Supplementary note: sequential mutations in a helical minibinder against a DUF6318 family protein

The target is a DUF6318 family protein from the bacterium Helcobacillus massiliensis, and the sequence used here may be one domain of it. Structures and outcomes in this note are all computed; nothing has been measured, so whether any design really binds is unknown.

Target sequence: MDKSKLPPENRSLRAPDPKDYPGFYEETDEGEVATLHYFVDAMYYLEATGDPSAVNLVTDDSQCSACVEARDSAVEATSSGNYKSQRRAQILSTNYVRTDEEAGAYLEYTVTPGAVLTGDNAGQEIEGAQFATVSSATWSDGHWKLTAIASRRLDR

The site combines a β-sheet surface with two helical stretches and the loops beside them. Its strands supply nonpolar residues such as Val97, Ala132 and Ala150, along with the charged Arg152. One helix carries Phe39, Met43 and Tyr44, another carries Glu69 and Ala70, and a loop holds the acidic pair Glu101 and Glu102.

The binder is an 85-residue minibinder. Its first two helices cover most of the sheet, while a fourth helix and the C-terminal tail reach the edge of the sheet and the target's helices. Each round below applies one or two mutations to the current lead, which is the starting design until a mutation replaces it.

Starting binder sequence: MDEKQAREFVEAIAFVVTQGEEFEKNKKSLELLAKFFQEIIKQNLGINLPEDSPKFIVSQAKKAKKEGIKPAEEIKELFSNPLLQ

Predicted complex (target, then binder):
């Protein structure tokens, strides 16, 4: 990735590393939760850098249209020169939600305020927010990949 | 059923209607989605829906979808992908 295109403050950013997400490579409930957490962090990294590689790692393109839409929208924005500051998710709680036959990962987080750094709206502030997100996933190629996500904004 | 519970049922149904297509690919994943909403409102609003609520919510969401009933835009905004905002 050519970092010279990035706003100066974003040039030292590093993609989320699976090793920092306990359980990521395990076929377990914890692994699914870790994968959803990784996805959220990967999306904020993509907004700041235009690099979708971390999002791509944990997305099943054929099944998760919401993942693809979010990823492609951010790639489009950054390709057009519109970068944001690195926003950061802070995890409030995790769970694994179950029915009799199925389960999925559950994540609540706040996201820090940020700013639009470049483009026509440079200097525009981005408010912090709070979300709950759920996902389903499939185990493939030695790790989880998201097959669906849904979210609800909690601070509204 | 009080007014707060009734409102949350309406929102839960809207959640399943708007978010459910991808989950519907998986066996009974709409019930999982309804249970997700039940967990959200329990944790964040202190509202406890009846135990059978997930099955009821799914039934009502399927009915609404069949009848072409669409949630209000302001309700749909609550459920938009957070990373598109």

1. Round 1 places methionine in place of Glu22, on the binder's first helix. The mutation is expected to hurt badly, and the current lead stays. In the lead, Glu22 lies against the target's Cys64 and Ala148, and its side chain hydrogen-bonds to the backbone of the target's Ser65 and Ala66. Methionine is not placed with confidence in the model. A likely reason is that its uncharged, nonpolar side chain cannot replace those hydrogen bonds.

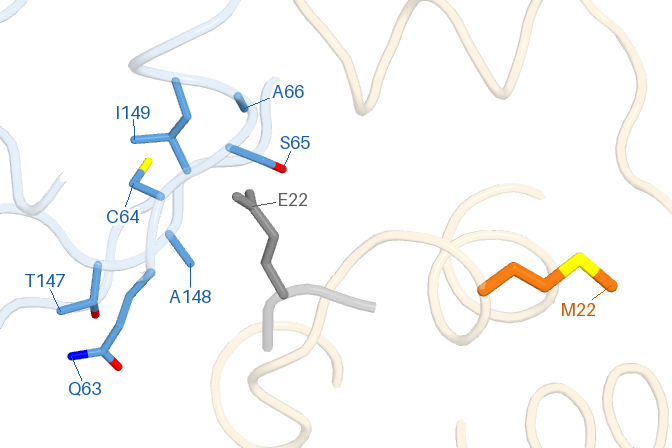
Methionine in place of Glu22, with the variant laid onto the earlier design's pose and the target's Cys64, Ser65, Ala66 and Ala148 among the residues drawn; the old side chain is gray, the new one orange and the target's residues blue. The close-ups each come from a single predicted structure, whose polar contacts are dashed; a bond that most other predictions lack is treated as absent in the text.

2. Round 2 tests leucine in place of Phe15, two helical turns before Glu22. This too is expected to hurt badly, so the lead is unchanged. Phe15 rests on the target's Ala150, a small residue on a strand. The model gives leucine no reliable position there. Leucine is nonpolar as well, so the loss may reflect its smaller size and lack of an aromatic ring.

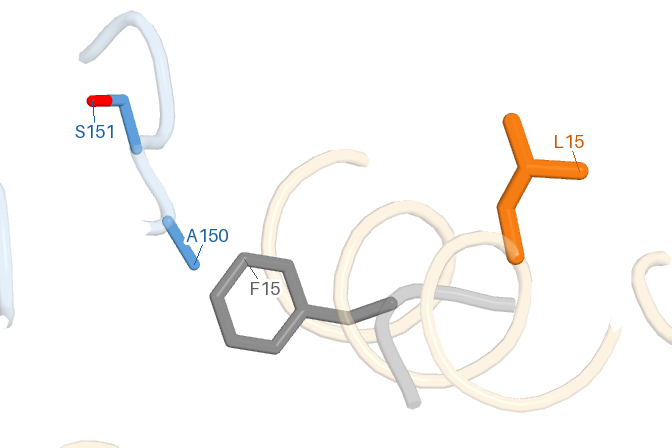
Leucine in place of Phe15, with the variant laid onto the earlier design's pose and the target's Ala150 and Ser151 drawn.

3. Round 3 pairs histidine in place of Asn26, in the loop after the first helix, with alanine in place of Pro82, in the C-terminal tail. Together they are expected to hurt badly, and neither is kept. Asn26 has only a marginal contact with the target's Thr147, and histidine has equally marginal ones with the target's Gln63 and Ser65. Pro82 sits against the target's Phe131 and Ser151, whereas alanine holds no lasting contact. The binder also settles in a different pose, so the harm cannot be assigned to either mutation.

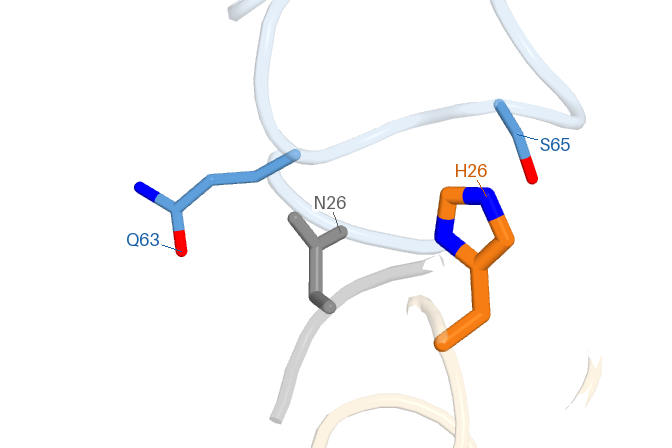
Histidine in place of Asn26, with the old binder laid onto the new pose and the target's Gln63 and Ser65 drawn.

4. Round 4 combines methionine in place of Phe23, on the first helix, with methionine in place of Phe37, on the second. The pair is expected to hurt badly, leaving the lead as it was. Phe23 covers the target's Ala148, Ile149 and Ala150, and Phe37 lies on the target's Arg152. Neither methionine is confidently positioned. Both mutations remove an aromatic ring, which may be the common cause, but this round cannot separate them.

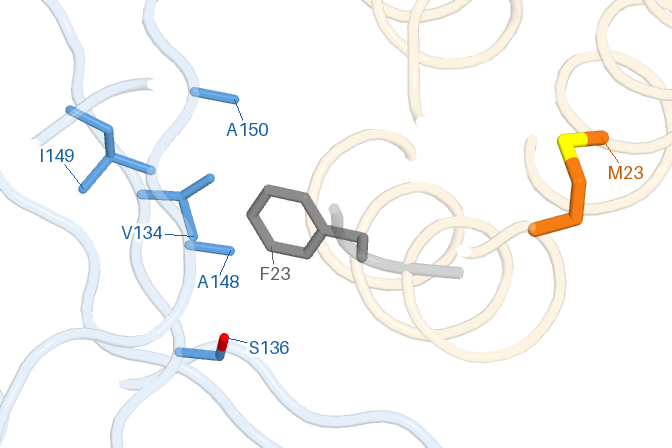
Methionine in place of Phe23, with the variant laid onto the earlier design's pose and the target's Ala148, Ile149 and Ala150 among the residues drawn.

5. Round 5 returns to the second helix with tryptophan in place of Phe37. On its own, this mutation is expected to hurt, though less severely than those before it, and it is not adopted. Tryptophan keeps the contact with the target's Arg152, and the binder's Glu22 even gains a hydrogen bond to the backbone of the target's Ile149. The contacts therefore do not explain the decline; tryptophan's extra bulk is one possibility.

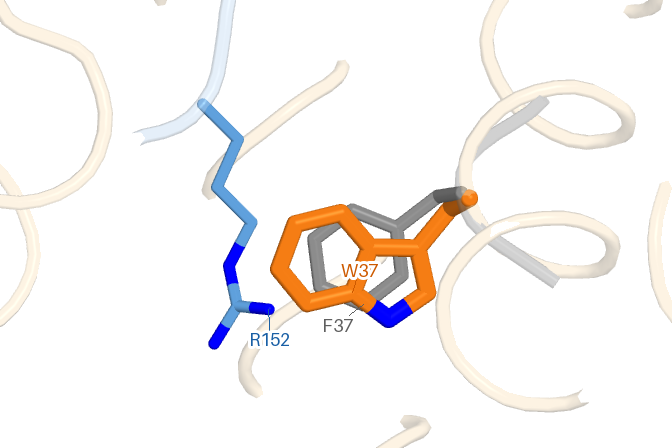
Tryptophan in place of Phe37, with the target's Arg152 drawn.

6. Round 6 joins phenylalanine in place of Glu31, on the second helix, to lysine in place of Leu84, near the end of the tail. The pair is expected to make little difference, and the lead is retained. Phenylalanine keeps Glu31's contact with the target's Thr99. Lysine gives up Leu84's contacts with the target's Glu69 and Ala70 but forms a salt bridge with Glu69, as opposite charges allow. Small contacts also appear from the binder's Leu32 to the target's Gly104 and from the binder's Gln85 to the target's Ser73. The gains and losses may simply offset each other.

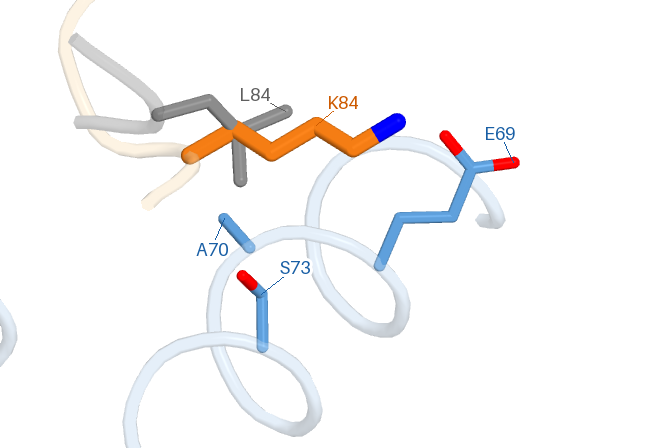
Lysine in place of Leu84, with the target's Glu69, Ala70 and Ser73 drawn.

7. Round 7 changes the turn leading into the second helix, with asparagine in place of Lys28 and glycine in place of Ser29. The pair is expected to help, and both mutations enter the current lead. Lys28 only grazes the target's Glu102, while asparagine rests against the target's Glu101. Glycine loses the hydrogen bond that Ser29's backbone makes to Glu102. In exchange, the binder's Asn26 and Leu32 now meet Glu102, and its Lys27 meets Glu101, although Phe37 loses its contact with the target's Arg152. Smaller side chains in the turn may allow this closer fit, but the two contributions are not separated.

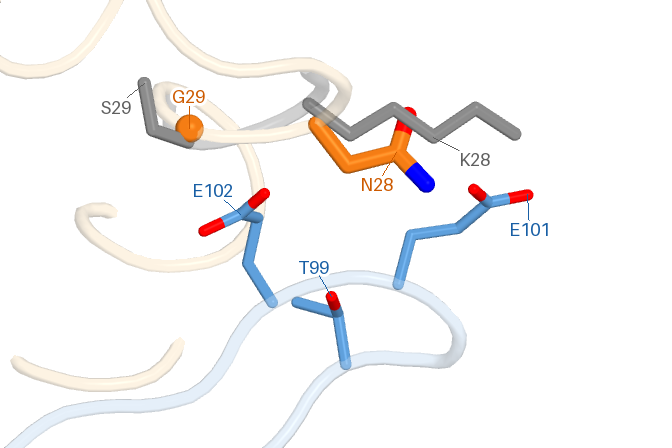
Asparagine in place of Lys28 and glycine in place of Ser29, with the target's Thr99, Glu101 and Glu102 drawn.

8. Round 8 makes one mutation in the middle of the second helix, valine in place of Ile40. It is expected to help, and valine joins the lead. Ile40 touches the target's Tyr106, Ala132 and Arg152. Valine keeps the first two and gives up Arg152, which the binder's Phe37 now contacts again. Valine is slightly smaller, so it may leave room for the aromatic ring beside Arg152.

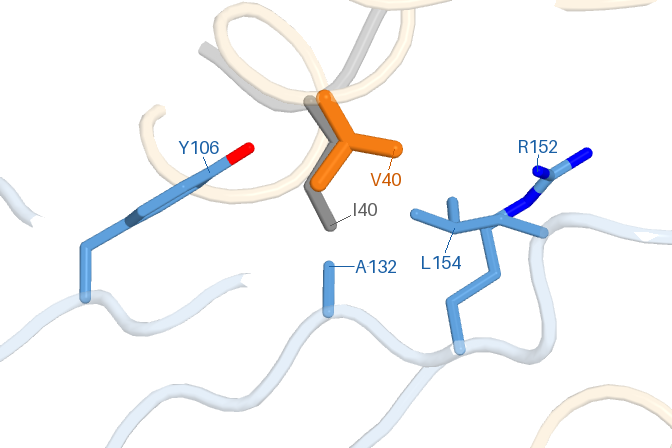
Valine in place of Ile40, with the target's Tyr106, Ala132, Arg152 and Leu154 drawn.

9. Round 9 brings together phenylalanine in place of Leu32 and leucine in place of Phe36, both on the second helix. The combination is expected to hurt badly, and neither mutation is carried forward. Phenylalanine keeps Leu32's contacts with the target's Val97, Glu102, Ala103 and Gly104 and adds Thr99. Leucine at position 36 keeps the target's Val134 and gains Val97 and Gly104, but loses Tyr106, Ala132 and Thr133. Nearby, the binder's Lys35 drops its hydrogen bond to the backbone of the target's Arg98, and contacts from Lys25 and Glu31 also vanish. The larger ring at position 32 may crowd its neighbors, though the round does not isolate it.

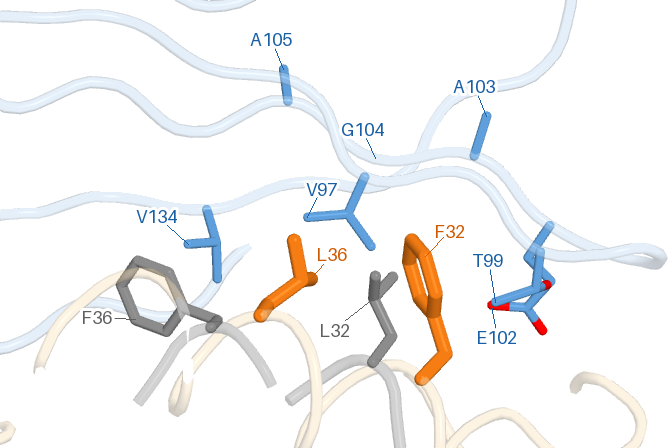
Phenylalanine in place of Leu32 and leucine in place of Phe36, with the target's Val97, Thr99, Glu102, Ala103, Gly104 and Val134 among the residues drawn.

10. Round 10 repeats phenylalanine in place of Leu32, now with isoleucine in place of Phe36. Again the pair is expected to hurt badly, and the lead does not change. Isoleucine touches the target's Val97, Tyr106 and Val134 but no longer reaches Ala132 or Thr133. The binder's Phe15 gains the target's Arg152, and its Gln19 gains a hydrogen bond to the backbone of the target's Ser151. Against this, the Lys35 hydrogen bond is lost once more, as are contacts from Glu31 and Glu39. Isoleucine lacks phenylalanine's aromatic ring, which may contribute, but position 32 changes as well.

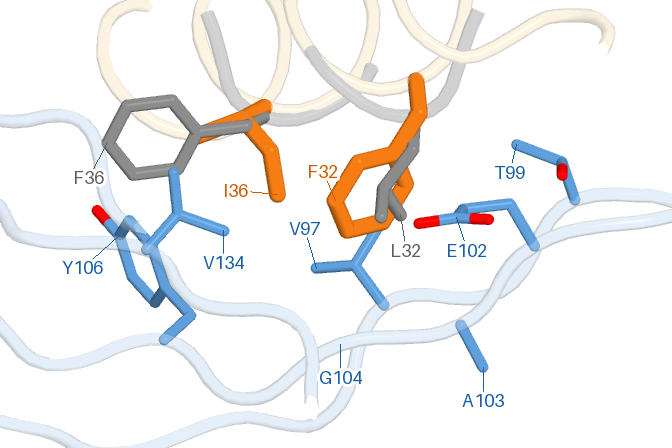
Phenylalanine in place of Leu32 and isoleucine in place of Phe36, with the target's Val97, Gly104, Tyr106 and Val134 among the residues drawn.

11. Round 11 tests phenylalanine in place of Leu32 alone. Even by itself, it is expected to hurt badly, and leucine stays. The new ring retains all of Leu32's contacts and adds the target's Val134, while the binder's Glu39 loses the target's Tyr106. More contact at the mutated position evidently does not mean a better prediction. Phenylalanine may be too large here, and its effect alone could account for much of the harm in the two preceding rounds.

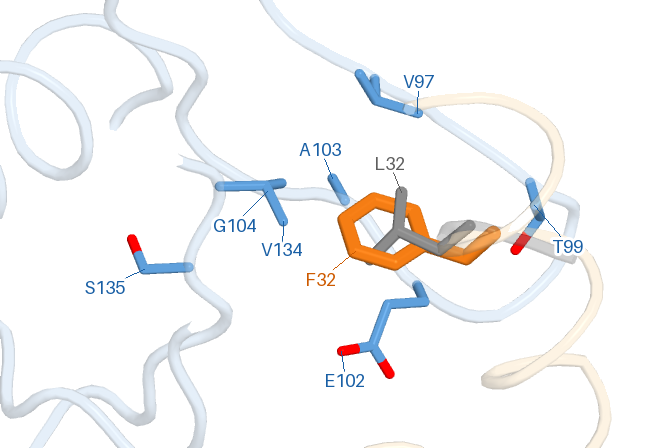
Phenylalanine in place of Leu32, with the target's Val97, Glu102, Ala103, Gly104 and Val134 among the residues drawn.

12. Round 12 couples aspartate in place of Glu22, on the first helix, with phenylalanine in place of Leu83, in the tail. The pair is expected to help, and both mutations are carried forward. Aspartate preserves every contact Glu22 has in the current lead, including side-chain hydrogen bonds to the target's Ser65 and to the backbone of Ser65 and Ala66. Leu83 touches the target's Phe39, Met43 and Tyr44; phenylalanine keeps these and adds Val40 and Ala70. The binder's Lys25 loses contacts with the target's Gln63 and Thr147, while its Leu78 gains Arg156. Phenylalanine's larger nonpolar surface may be useful, but the benefit cannot be credited to either mutation alone.

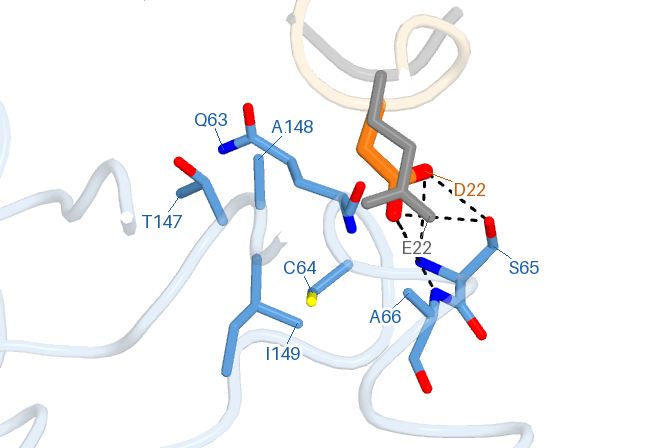
Aspartate in place of Glu22, with the target's Cys64, Ser65, Ala66 and Ala148 among the residues drawn.

13. Round 13 puts glutamate in place of Phe15 and methionine in place of Leu32. The two are expected to hurt badly, and the lead remains. Phe15 now covers the target's Ala150 and Ser151, and Leu32 touches Val97, Arg98, Thr99, Ala103 and Gly104. The model places neither replacement with confidence. A charged glutamate is poorly suited to covering Ala150, which may matter, but the effect of methionine is not known separately.

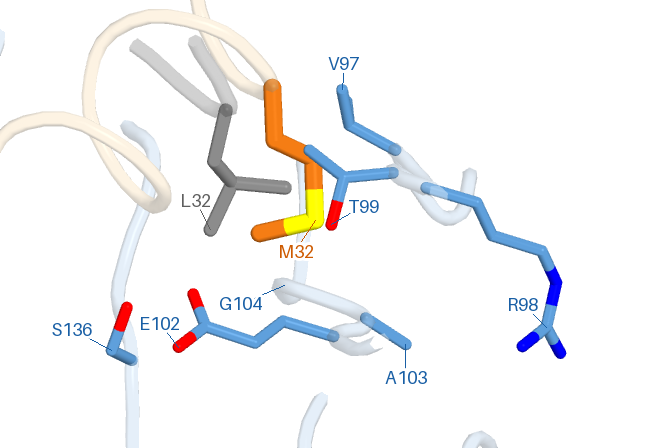
Methionine in place of Leu32, with the variant laid onto the earlier design's pose and the target's Val97, Arg98, Thr99, Ala103 and Gly104 among the residues drawn.

14. Round 14 sets tyrosine in place of Phe36 alongside lysine in place of Phe79, on the fourth helix. Both together are expected to hurt badly, so neither is kept. Tyrosine holds the target's Tyr106 and Val134 and gains Val97, but loses Ala132 and Thr133. Phe79 lies on the target's Arg152, while lysine has only a faint contact with Ser151. Lysine and Arg152 are both positively charged, so repulsion may play a part, although the mutations are not separated.

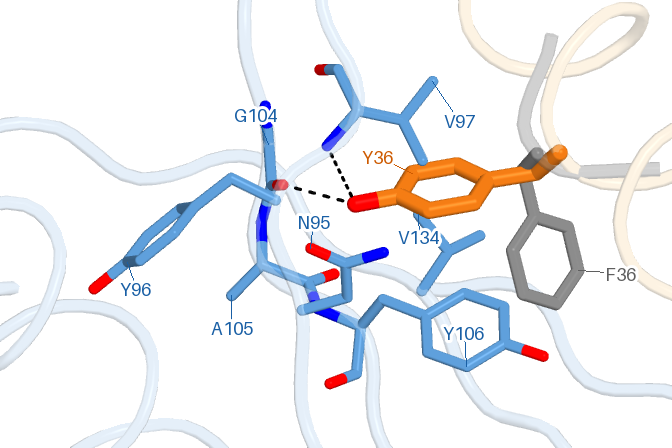
Tyrosine in place of Phe36, with the target's Val97, Tyr106 and Val134 among the residues drawn.

15. Round 15 combines proline in place of Lys25, at the end of the first helix, with lysine in place of Leu84. The pair is expected to hurt badly, and the lead is unaltered. Lys25 hydrogen-bonds to the backbone of the target's Gln63, and Leu84 contacts Glu69 and Ala70. Neither new residue has a dependable position. Proline has no side-chain group to replace lysine's hydrogen bond, and it fits poorly within helices. Lysine at position 84 was nearly neutral alongside another mutation in round 6, so proline is the likelier problem, but this is not proven.

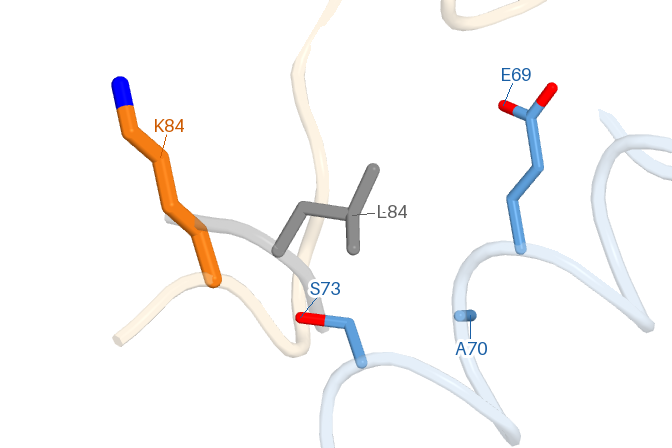
Lysine in place of Leu84, with the target's Glu69, Ala70 and Ser73 drawn.

16. Round 16 introduces tryptophan in place of Phe23 and leucine in place of Phe83. Together they are expected to hurt badly, and neither is accepted. Phe23 spans the target's Val134, Ser135, Ala148, Ile149 and Ala150, but tryptophan keeps no stable contact with the target. Leucine at position 83 retains Met43 and Tyr44 while losing Phe39, Val40 and Ala70. Contacts from the binder's Phe15, Gln19 and Lys25 disappear too. Tryptophan may be too bulky for position 23, though the shared result leaves this uncertain.

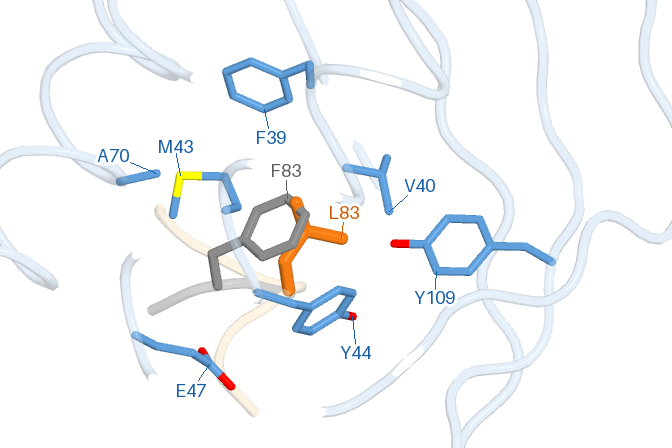
Leucine in place of Phe83, with the target's Phe39, Val40, Met43, Tyr44 and Ala70 among the residues drawn.

The best design overall is the lead established in round 12. It differs from the start by aspartate at position 22, asparagine at 28, glycine at 29, valine at 40 and phenylalanine at 83, and it is expected to be far better than the starting design.

Final binder sequence: MDEKQAREFVEAIAFVVTQGEDFEKNKNGLELLAKFFQEVIKQNLGINLPEDSPKFIVSQAKKAKKEGIKPAEEIKELFSNPFLQ

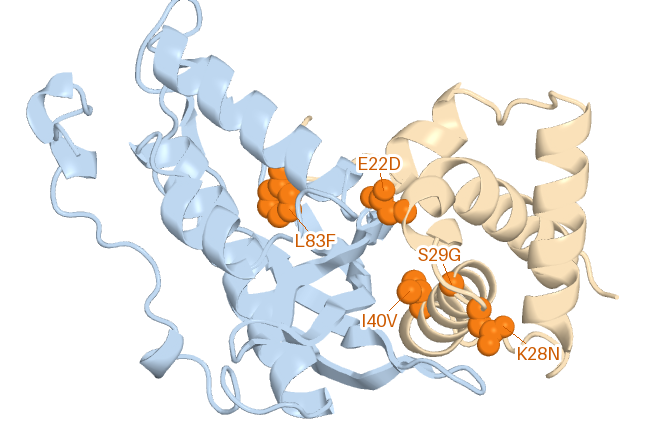
The whole final complex, with the target in pale blue, the binder in pale orange and the side chains that differ from the start shown as orange spheres.

What this target wants from a binder, as far as the predictions show, is an aromatic and nonpolar surface over its sheet, with polar groups at a few defined points. Phenylalanine is favored at binder position 15, over the target's Ala150, where leucine alone is expected to hurt badly. At position 37, beside Arg152, phenylalanine is preferred to tryptophan. Phenylalanine also looks best at positions 23 and 36, but every alternative there was tested with a second mutation, so that evidence is weaker.

Fit matters as much as contact. Leucine suits position 32 and phenylalanine does not, despite its added contacts. Valine is favored over isoleucine at position 40. The turn at positions 28 and 29 is predicted to do better with asparagine and glycine together, near the target's Glu101 and Glu102.

Position 22 needs an acidic side chain that can hydrogen-bond around the target's Ser65 and Ala66; methionine is a poor substitute. Aspartate is acceptable there, but its advantage over glutamate is unproven because it arrived with phenylalanine at position 83. That phenylalanine makes broad contact with the target's Phe39, Val40, Met43, Tyr44 and Ala70, and a large nonpolar residue seems a sensible choice. Position 84 may tolerate either leucine or lysine.

The predictions advise against trimming the aromatic residues over the sheet, enlarging position 32, or removing the acid at position 22. More tentatively, they caution against a positive charge at position 79 near Arg152, proline at position 25, and alanine at position 82.